# Design review: a minibinder against an archaeal MBL fold metallo-hydrolase

The target was an MBL fold metallo-hydrolase from Archaeoglobaceae.

Target sequence: MEVIKGVRVIEGLNRGKFPYCNVVKVGEVVIDAGAGIEVMRKLRDKKLILSHLHPDHSSGAWLFKEILAPEEGKVTLDSLARRFVTPELIETWKRFISTATGLREFECERYEEGVIIEEPEIAAISVKGHTIDHHVFLIEQKVLFGGDVDLTSFGPFYGNPEADPYLFEKEINKLLDLDFEVFVSAHSKPVFGKEEAVSKIMEFKNKIKEREDKILALLEEPRSIDKIVELSPIYGRKPYAKEILDFFEKIMVEKHIKKLEKEGKIREEDGKYVKA

Starting binder sequence: MKKKKLSKKEAYKLFKELDERLKKILKKAKSKEQKKKIKELIILMQWAEYFFGNGGDVPIDEFEKEILKLLAEVDPELYEEFKEKLRIFFRSIR

Modelled complex:
């Protein structure tokens, strides 16, 4: 879909939902590589820019000769696993990711914030917190590719050890004052018009506070982390893959607990947390 | 009578049944190595459920091979009991 003249959004397999993502093609540049291996193979002669290294964005990167990423050097399944899951899940995650996405190791060069491509103009803007190095891209000063500021109804994902939802909340505010006409995200349809895009970005961001409030309300009574996860304040129903979703939810809940305890709003007693 | 294809509800019920059986075996496992293999199989099935629940477009044959291989290594009797059901499941999601 051409969202403005010369800027094309290619919808990933599974309508851009995990383990795939939407990608952008503009001139001789492609942003993200998670649309599906056979889709990405058709784009392999272009220059690739990665928003971050989650496998749903980086899985097709090995097909490309020229890759710009938030880090430099060799990226492997093992290096990604050590960033994105805890030790007990490393081996099964690597097996799952290689099987599901086709991700192979690749080498990349690092980009910095600012204009990274002159023609077409592409400016990288750091929006940390989803990962330590997540970036968004302003394309021709008209299209904002927001990566995993993805506007899904689920909201922000911060179920990785390195994720920081409160940093992410703060960093997302950078987008609100940018001049753009179209917002494109990794996992949702394009949003035409800045006013509507800002409204949806705010709704997405506000999920972090909503989740914090739900967790605090559960702590009117003393509860362990595991009990909070059982009550499922973030995922709600878990009709499949309950243990993986519990793992992600535990990480996300712990980040809220850490902040609430630091602010003195809750305290720990005998392995349980309760409103202070 | 052999079922040719499972509904989504039937497929997830099958995975839940196998998960419960594997967890019982895990509790009775004697060696750390066997416990590790059983846990890996349980978690791999959870990753597969996560992927298929999101409508993933993957080489389903590779998942089938990995799960059946690990199941046969973990418990040959349970493998014999579930192998045909699992083959029907993987055929159903193609």
């Amino acid at each position: 879909m051409e969202v403005i003249k010369g800027v094309r959004v290619i919808e990933g397999l599974n309508r851009g939902k995990f383990p795939y993502c939407n990608v952008v093609k503009v001139g001789e540049v492609v942003i993200d590589a998670g649309a599906g291996i056979e889709v990405m193979r058709k784009l392999r002669d272009k220059k690739l820019i990665l928003s971050h290294l989650h496998p749903d964005h980086s899985s097709g990167a090995w097909l490309f000769k020229e890759i710009l990423a938030p880090e430099e050097g060799k990226v492997t399944l093992d290096s990604l696993a050590r960033r994105f899951v805890t030790p007990e899940l490393i081996e099964t995650w690597k097996r799952f990711i290689s099987t599901a996405t086709g991700l192979r190791e690749f080498e990349c060069e690092r980009y910095e914030e600012g204009v990274i491509i002159e023609e077409p103009e592409i400016a990288a803007i750091s929006v940390k917190g989803h990962t330590i190095d997540h970036h968004v891209f302003l394309i021709e000063q008209k299209v904002l590719f927001g990566g995993d500021v993805d506007l899904t109804s689920f909201g922000p994902f911060y179920g990785n050890p390195e994720a920081d939802p409160y940093l992410f909340e703060k960093e997302i505010n950078k987008l609100l004052d940018l001049d753009f006409e179209v917002f494109v995200s990794a996992h949702s349809k394009p949003v035409f018009g800045k006013e509507e895009a800002v409204s949806k970005i705010m709704e997405f961001k506000n999920k972090i506070k909503e989740r914090e409030d739900k967790i605090l309300a559960l702590l009117e009574e003393p509860r362990s982390i595991d009990k909070i996860v059982e009550l499922s304040p973030i995922y709600g129903r878990k009709p499949y893959a309950k243990e993986i979703l519990d793992f992600f939810e535990k990480i996300m809940v712990e980040k809220h607990i850490k902040k609430l305890e630091k602010e003195g709003k809750i305290r720990e007693e005998d392995g349980k947390y309760v409103k202070a | 009578m052999k079922k040719k294809k499972l509904s989504k509800k039937e497929a997830y019920k099958l995975f839940k049944e196998l998960d419960e059986r594997l967890k019982k075996i895990l509790k009775k496992a004697k060696s750390k190595e066997q416990k590790k293999k059983i846990k890996e199989l349980i978690i791999l099935m959870q990753w597969a459920e996560y992927f298929f629940g999101n409508g993933g477009d993957v080489p389903i044959d590779e998942f089938e091979k990995e799960i059946l291989k690990l199941l046969a290594e973990v418990d040959p009797e349970l493998y014999e009991e579930f192998k045909e059901k699992l083959r029907i499941f993987f055929r159903s999601i193609r």

Every structure and binding outcome described here was computed, and none was measured in an experiment.

## 1. K39N+E40S

K39N+E40S came out ahead of the starting design in the prediction and became the parent sequence. In the binder's second helix, E40 had rested against target T92, whereas the shorter S40 hydrogen-bonded to target R95. K39 had lacked a consistent partner, and N39 only grazed T92. Binder L44 and W47 also gained contact with target T99 and F18, respectively. The helix may have settled more favorably, but this variant could not divide the credit between the replacements.

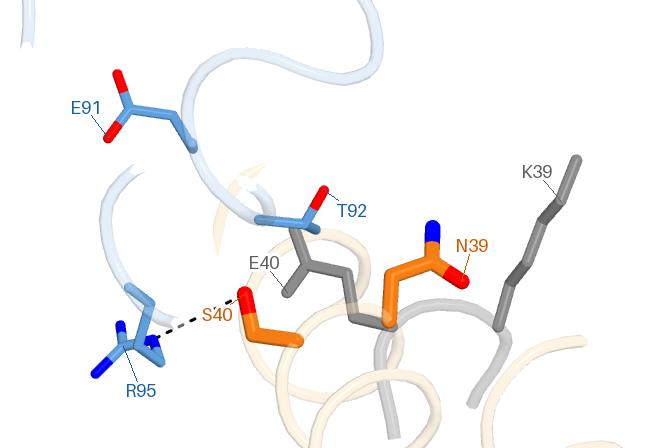
K39N+E40S near target E91, T92 and R95, with old side chains in gray, new ones in orange and target residues in blue. Here and below, any dashes link polar atoms that lie close in one sampled model; the description keeps to bonds found in a majority of the models.

## 2. F51L

F51L improved predicted binding and joined K39N+E40S in the parent sequence. Near the end of the second helix, F51 had lain against target F18 and P19, and leucine kept those contacts while also reaching F96. Its smaller, branched side chain probably fitted this hydrophobic patch better. Binder S40 gained a hydrogen bond to target T92, I43 met target L89, and Y50 traded target A241 for F18, although the recently gained L44 and W47 contacts disappeared.

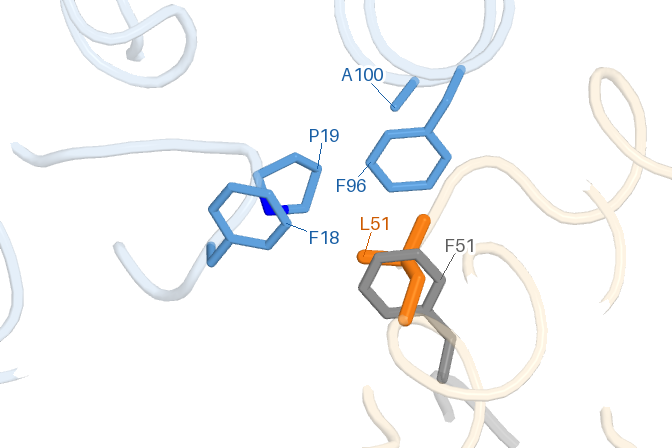
F51L among target F18, P19, F96 and A100.

## 3. Y12H+K36E

Y12H+K36E came out behind in the prediction and was not kept. Y12, in the binder's first helix, had leaned on target Y240, but histidine found no lasting partner. In the second helix, E36 reached target E91, which K36 had not. The binder shifted, separating its E49 from target A241 and its I43 from target L89. Either the lost aromatic contact or the pairing of acidic side chains could have contributed.

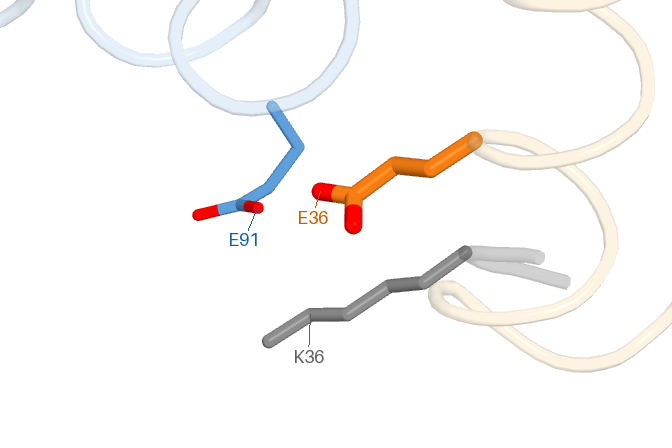
K36E beside target E91.

## 4. N39K

The reversion N39K was predicted to be strongly damaging, so N39 stayed. Neither residue engaged the target consistently from this second-helix position, and direct contacts did not explain the result. However, binder S40 lost its hydrogen bond to target T92, and Y50 came away from target I244 and F248. Asparagine may therefore have mattered indirectly, through the seating of the helix.

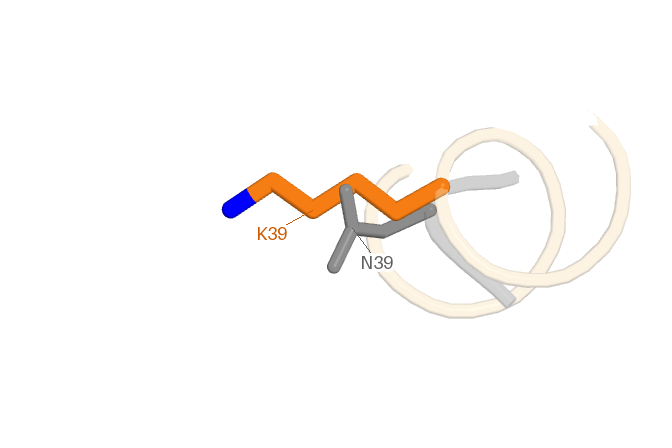
N39K, with no target residue close enough to be drawn.

## 5. Y12H+L51F

With Y12H+L51F, predicted binding was greatly reduced, and the parent sequence stood. H12 gave up target Y240 and only brushed P239, while the restored F51 touched target P19 and F96 but missed F18. Binder E49 and I43 again parted from target A241 and L89. The result agreed with the earlier advantage of leucine at position 51, although the cost could not be assigned to either replacement alone.

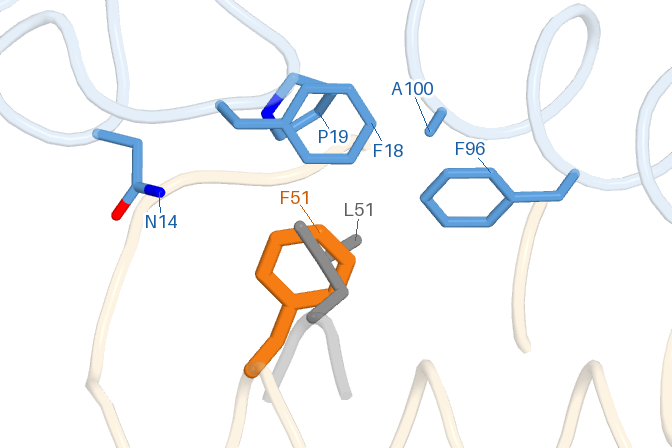
L51F with target N14, F18, P19, F96 and A100.

## 6. Q34E+I43M

Q34E+I43M was predicted to destabilize the complex and was set aside. Both positions lay in the second helix, but residue 34 had no regular target partner in either form. I43 had spanned target L89 and T92, whereas methionine retained only T92, and the hydrogen bond from binder S40 to T92 disappeared. Branched isoleucine may have suited this surface better than flexible methionine, though the added charge at position 34 could also have mattered.

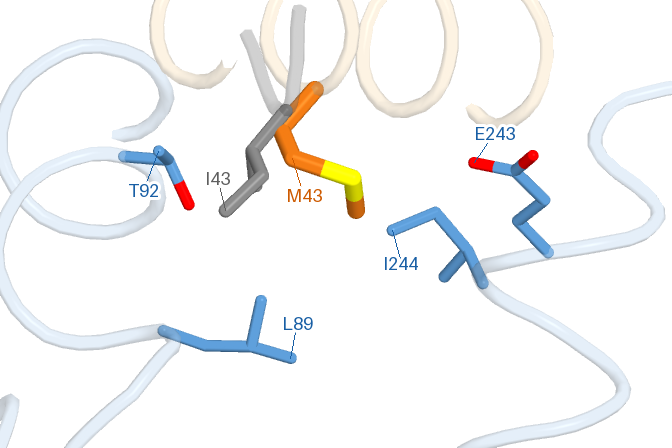
I43M near target L89, T92, E243 and I244.

## 7. G56E+D57Y

G56E+D57Y fell far behind the parent sequence in the prediction and was dropped. In the loop after the second helix, G56 had skimmed target N14, and D57 had made a backbone hydrogen bond to it. E56 formed a salt bridge with target R15, and Y57 lay against target L13, N14 and Y20. Meanwhile, binder Y50 exchanged target I244 and F248 for A241, and S40 lost its bond to target T92. These losses along the helix may have outweighed the new loop contacts.

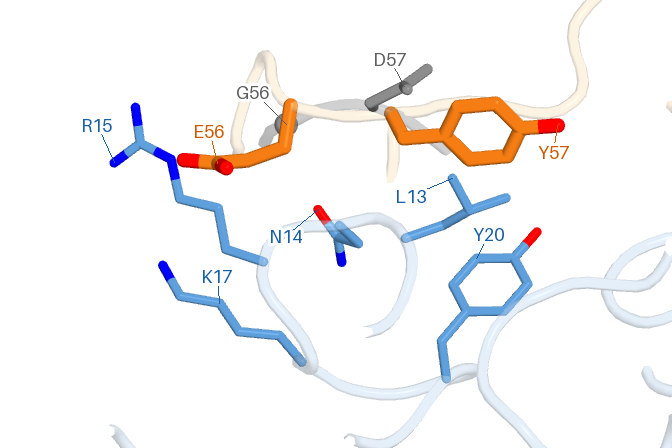
G56E+D57Y alongside target L13, N14, R15, K17 and Y20.

## 8. G56E

On its own, G56E reduced predicted binding, and glycine was retained. E56 made a backbone hydrogen bond to target N14 but no salt bridge. Binder D57 lost its own bond to N14, and Y50 lost contact with target F248. Glycine permits backbone angles that other residues disfavor, so replacing it may have strained the loop.

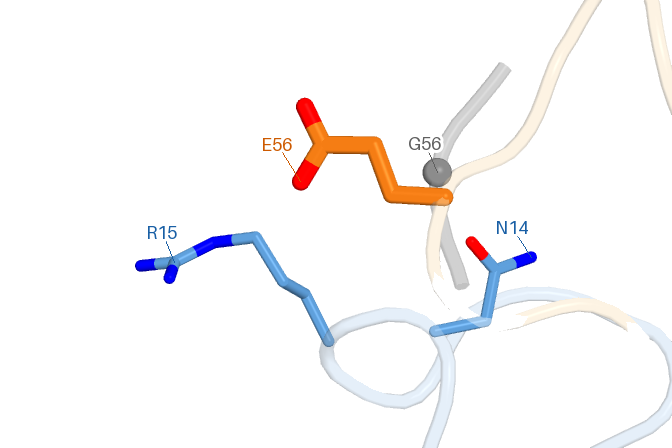
G56E next to target N14 and R15.

## 9. E49D+D57Y

E49D+D57Y was predicted to destabilize the complex severely and was not carried forward. From the second helix, E49 had contacted target Y240 and A241 and hydrogen-bonded to the A241 backbone. The shorter aspartate held on to A241 but no longer reached Y240. In the loop, Y57 lost the backbone bond to target N14 and found no substitute. Binder S40, I43 and Y50 also lost interactions with target T92, L89 and I244, respectively. The share of each replacement was unclear.

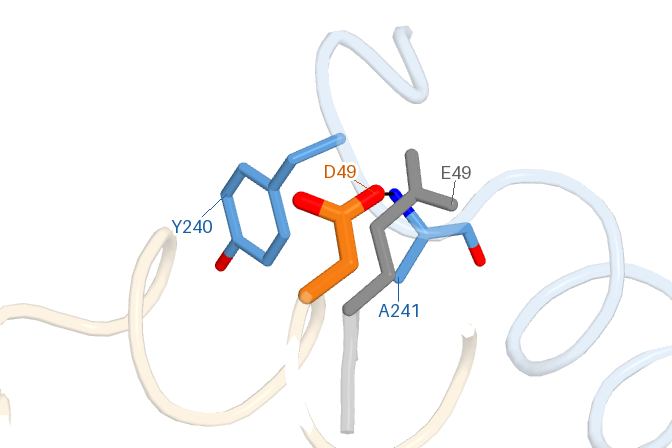
E49D beside target Y240 and A241.

## 10. E49D+G56E

For E49D+G56E, predicted binding dropped sharply, leaving the parent sequence in place. D49 lost the hydrogen bond to target A241 and only grazed Y240, while E56 had no stable partner. Binder Y50 lost target F18 and gained Y240, and I43 moved from target L89 to I244. The setback exceeded that of G56E alone, suggesting that shortening residue 49 carried a cost, at least in this combination.

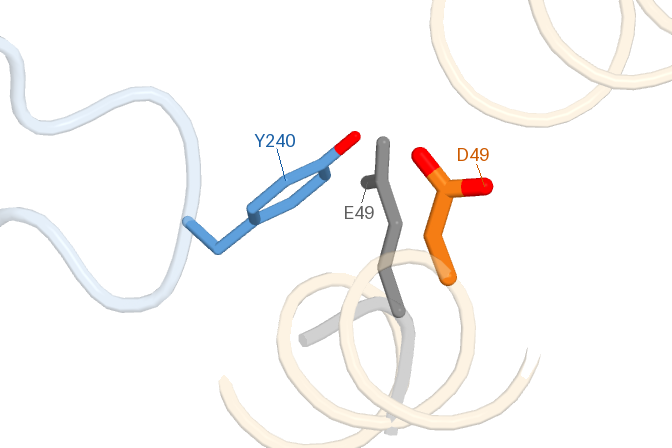
E49D near target Y240, with the old binder laid onto the new pose.

## 11. Y12H

Y12H alone was predicted to be highly damaging, and tyrosine stayed. Its contact with target Y240 gave way to a marginal approach by histidine to P239 and Y240. As in the earlier variants containing H12, binder E49 lost its hold on target A241 and I43 left target L89. New contacts from binder I43, Q46 and W47 did not compensate. The larger tyrosine ring probably helped position the binder against this target loop.

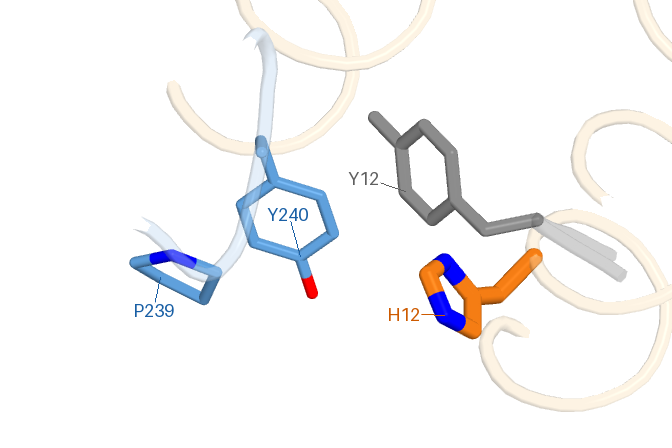
Y12H facing target P239 and Y240.

## 12. Y12H+G56E

Y12H+G56E came out far behind in the prediction and was discarded. H12 again made only glancing contact with target P239 and Y240, and E56 merely brushed target N14 and R15. Binder E49 and I43 once more separated from target A241 and L89. The pattern resembled Y12H alone, with no sign of rescue by the loop glutamate.

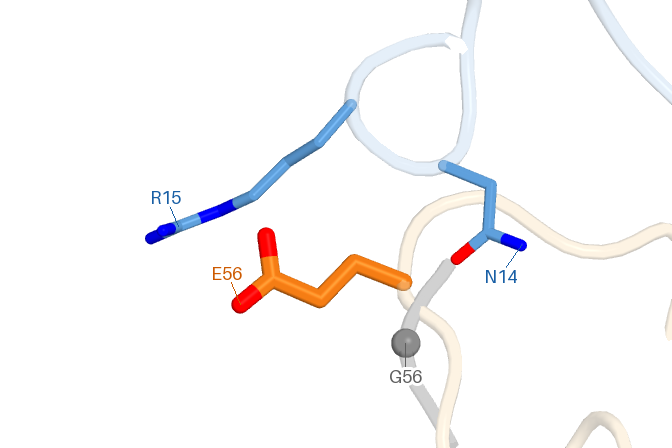
G56E with target N14 and R15.

## 13. D57Y

The single replacement D57Y greatly reduced predicted binding and was rejected. Tyrosine preserved the backbone hydrogen bond to target N14 and added contact with N14 and Y20, so the local contacts did not explain the decline. Farther away, binder S40 switched its hydrogen bond from target T92 to R95, I43 left target L89, and Y50 exchanged target I244 for A241. Introducing a bulky ring, or removing the charge, may have disturbed the placement of the second helix.

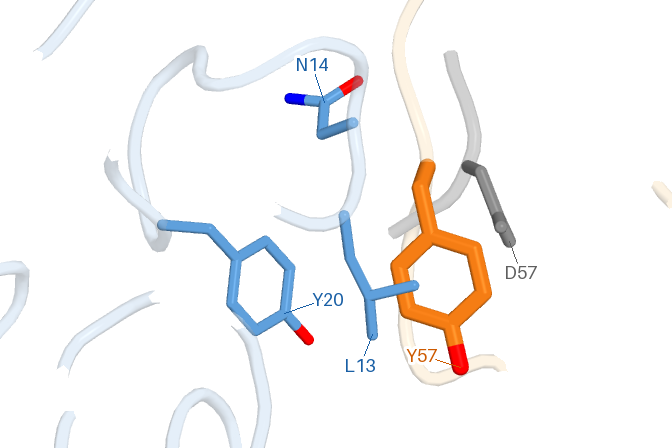
D57Y near target L13, N14 and Y20.

## 14. K8F+Y50I

K8F+Y50I was predicted to destabilize the complex strongly, and neither replacement was kept. Position 8, in the first helix, had no persistent target contact before or after. Y50, in the second, had nestled among target F18, I244, L245 and F248, whereas isoleucine reached only A241. Binder L51 also lost target F18, and the hydrogen bonds from S40 and D57 disappeared. Removing the ring from this hydrophobic patch was the likelier cause, although Y50I was not tested alone.

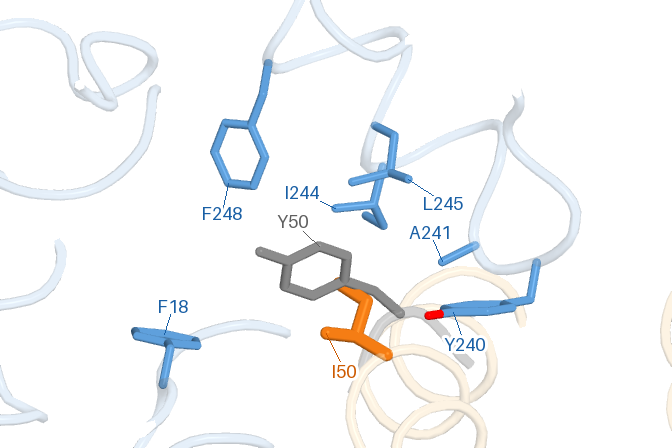
Y50I among target F18, Y240, A241, I244, L245 and F248.

## 15. S40L+F63Q

S40L+F63Q trailed the parent sequence in the prediction and was not adopted. L40 rested against target R95 but lacked the hydroxyl for serine's bond to T92. In the third helix, F63 had covered target F96, T99 and A100, while glutamine kept only F96. Binder L44 and L51 lost target F96 and F18, respectively. The missing hydrogen bond and the reduced hydrophobic coverage were both plausible causes.

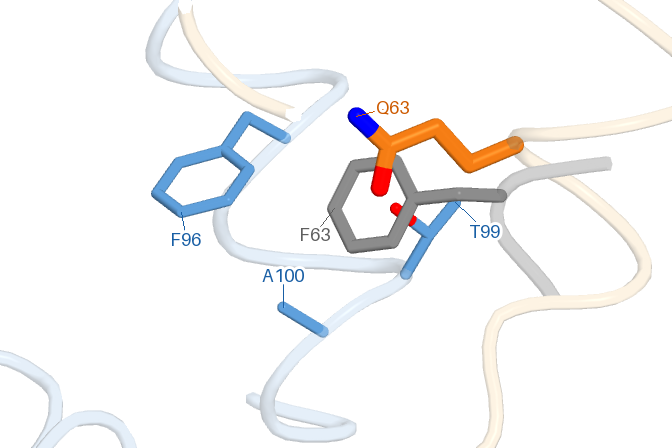
F63Q opposite target F96, T99 and A100.

## 16. A48V+G56P

A48V+G56P caused a large reduction in predicted binding and was set aside. Position 48, in the second helix, still only skimmed target F96, as loop position 56 did target N14. Binder S40 lost its hydrogen bond to target T92, but the contacts otherwise explained little. Valine is less favorable in helices than alanine, and proline restricts the backbone far more than glycine, so either could have strained the binder.

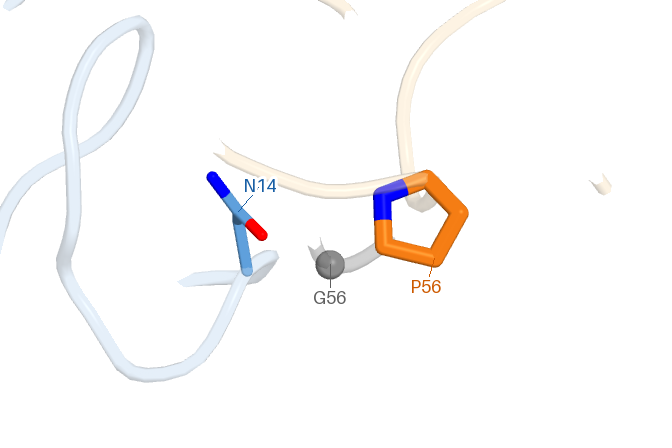
G56P beside target N14.

## 17. F63D

F63D was predicted to be severely damaging, so phenylalanine remained. Aspartate hydrogen-bonded to target T99 but gave up F96 and A100. Binder L44 and L51 again lost target F96 and F18, and S40 lost its bond to target T92. A new hydrogen bond was probably poor compensation for replacing an aromatic ring with a charge beside a largely nonpolar surface.

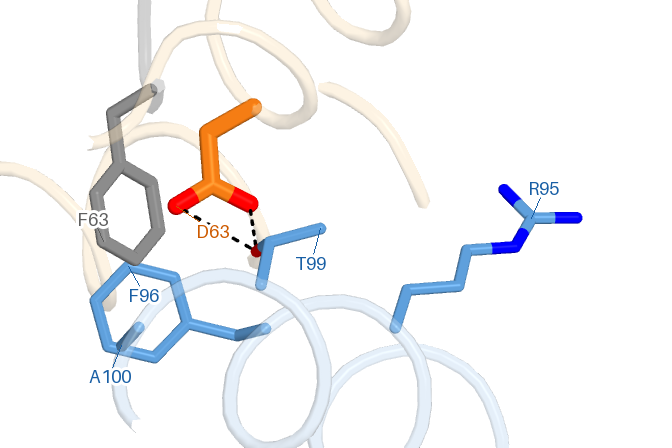
F63D with target R95, F96, T99 and A100.

## The final design and what the predictions favor

The best design was K39N+E40S+F51L, from variant 2. It came out far ahead of the start in the prediction, and its interface was modelled with confidence.

Final binder sequence: MKKKKLSKKEAYKLFKELDERLKKILKKAKSKEQKKKINSLIILMQWAEYLFGNGGDVPIDEFEKEILKLLAEVDPELYEEFKEKLRIFFRSIR

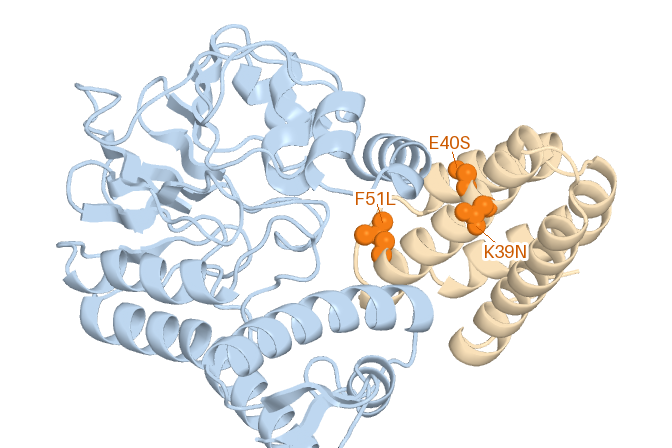
The whole final complex, with the target in pale blue, the binder in pale orange and the side chains of K39N+E40S+F51L as orange spheres.

The predictions favored a hydrophobic binder face built around the second helix. It placed aromatic Y50 against target F18, I244, L245 and F248, leucine at position 51 against target F18, P19 and F96, and branched I43 against target L89 and T92. Aromatic F63 extended that face over target F96, T99 and A100. The evidence for Y50 and I43 came only from paired replacements. Binder L44 and W47 also contacted target F96, while K23 and E66 formed salt bridges with target E243 and R95, but these positions were never varied.

Around that face, the predictions favored tyrosine at binder position 12 against target Y240, asparagine over lysine at 39, and glycine and aspartate at 56 and 57 near target N14. With less certainty, they favored a small hydroxyl side chain at 40 for target T92 and the reach of glutamate at 49 for target Y240 and A241.

They argued against shrinking the binder's aromatic residues at 12, 50 and 63, putting an acidic side chain at 63, or adding bulk to the loop at 56 and 57. Extra contacts at the rim brought no predicted benefit when the second helix lost its own.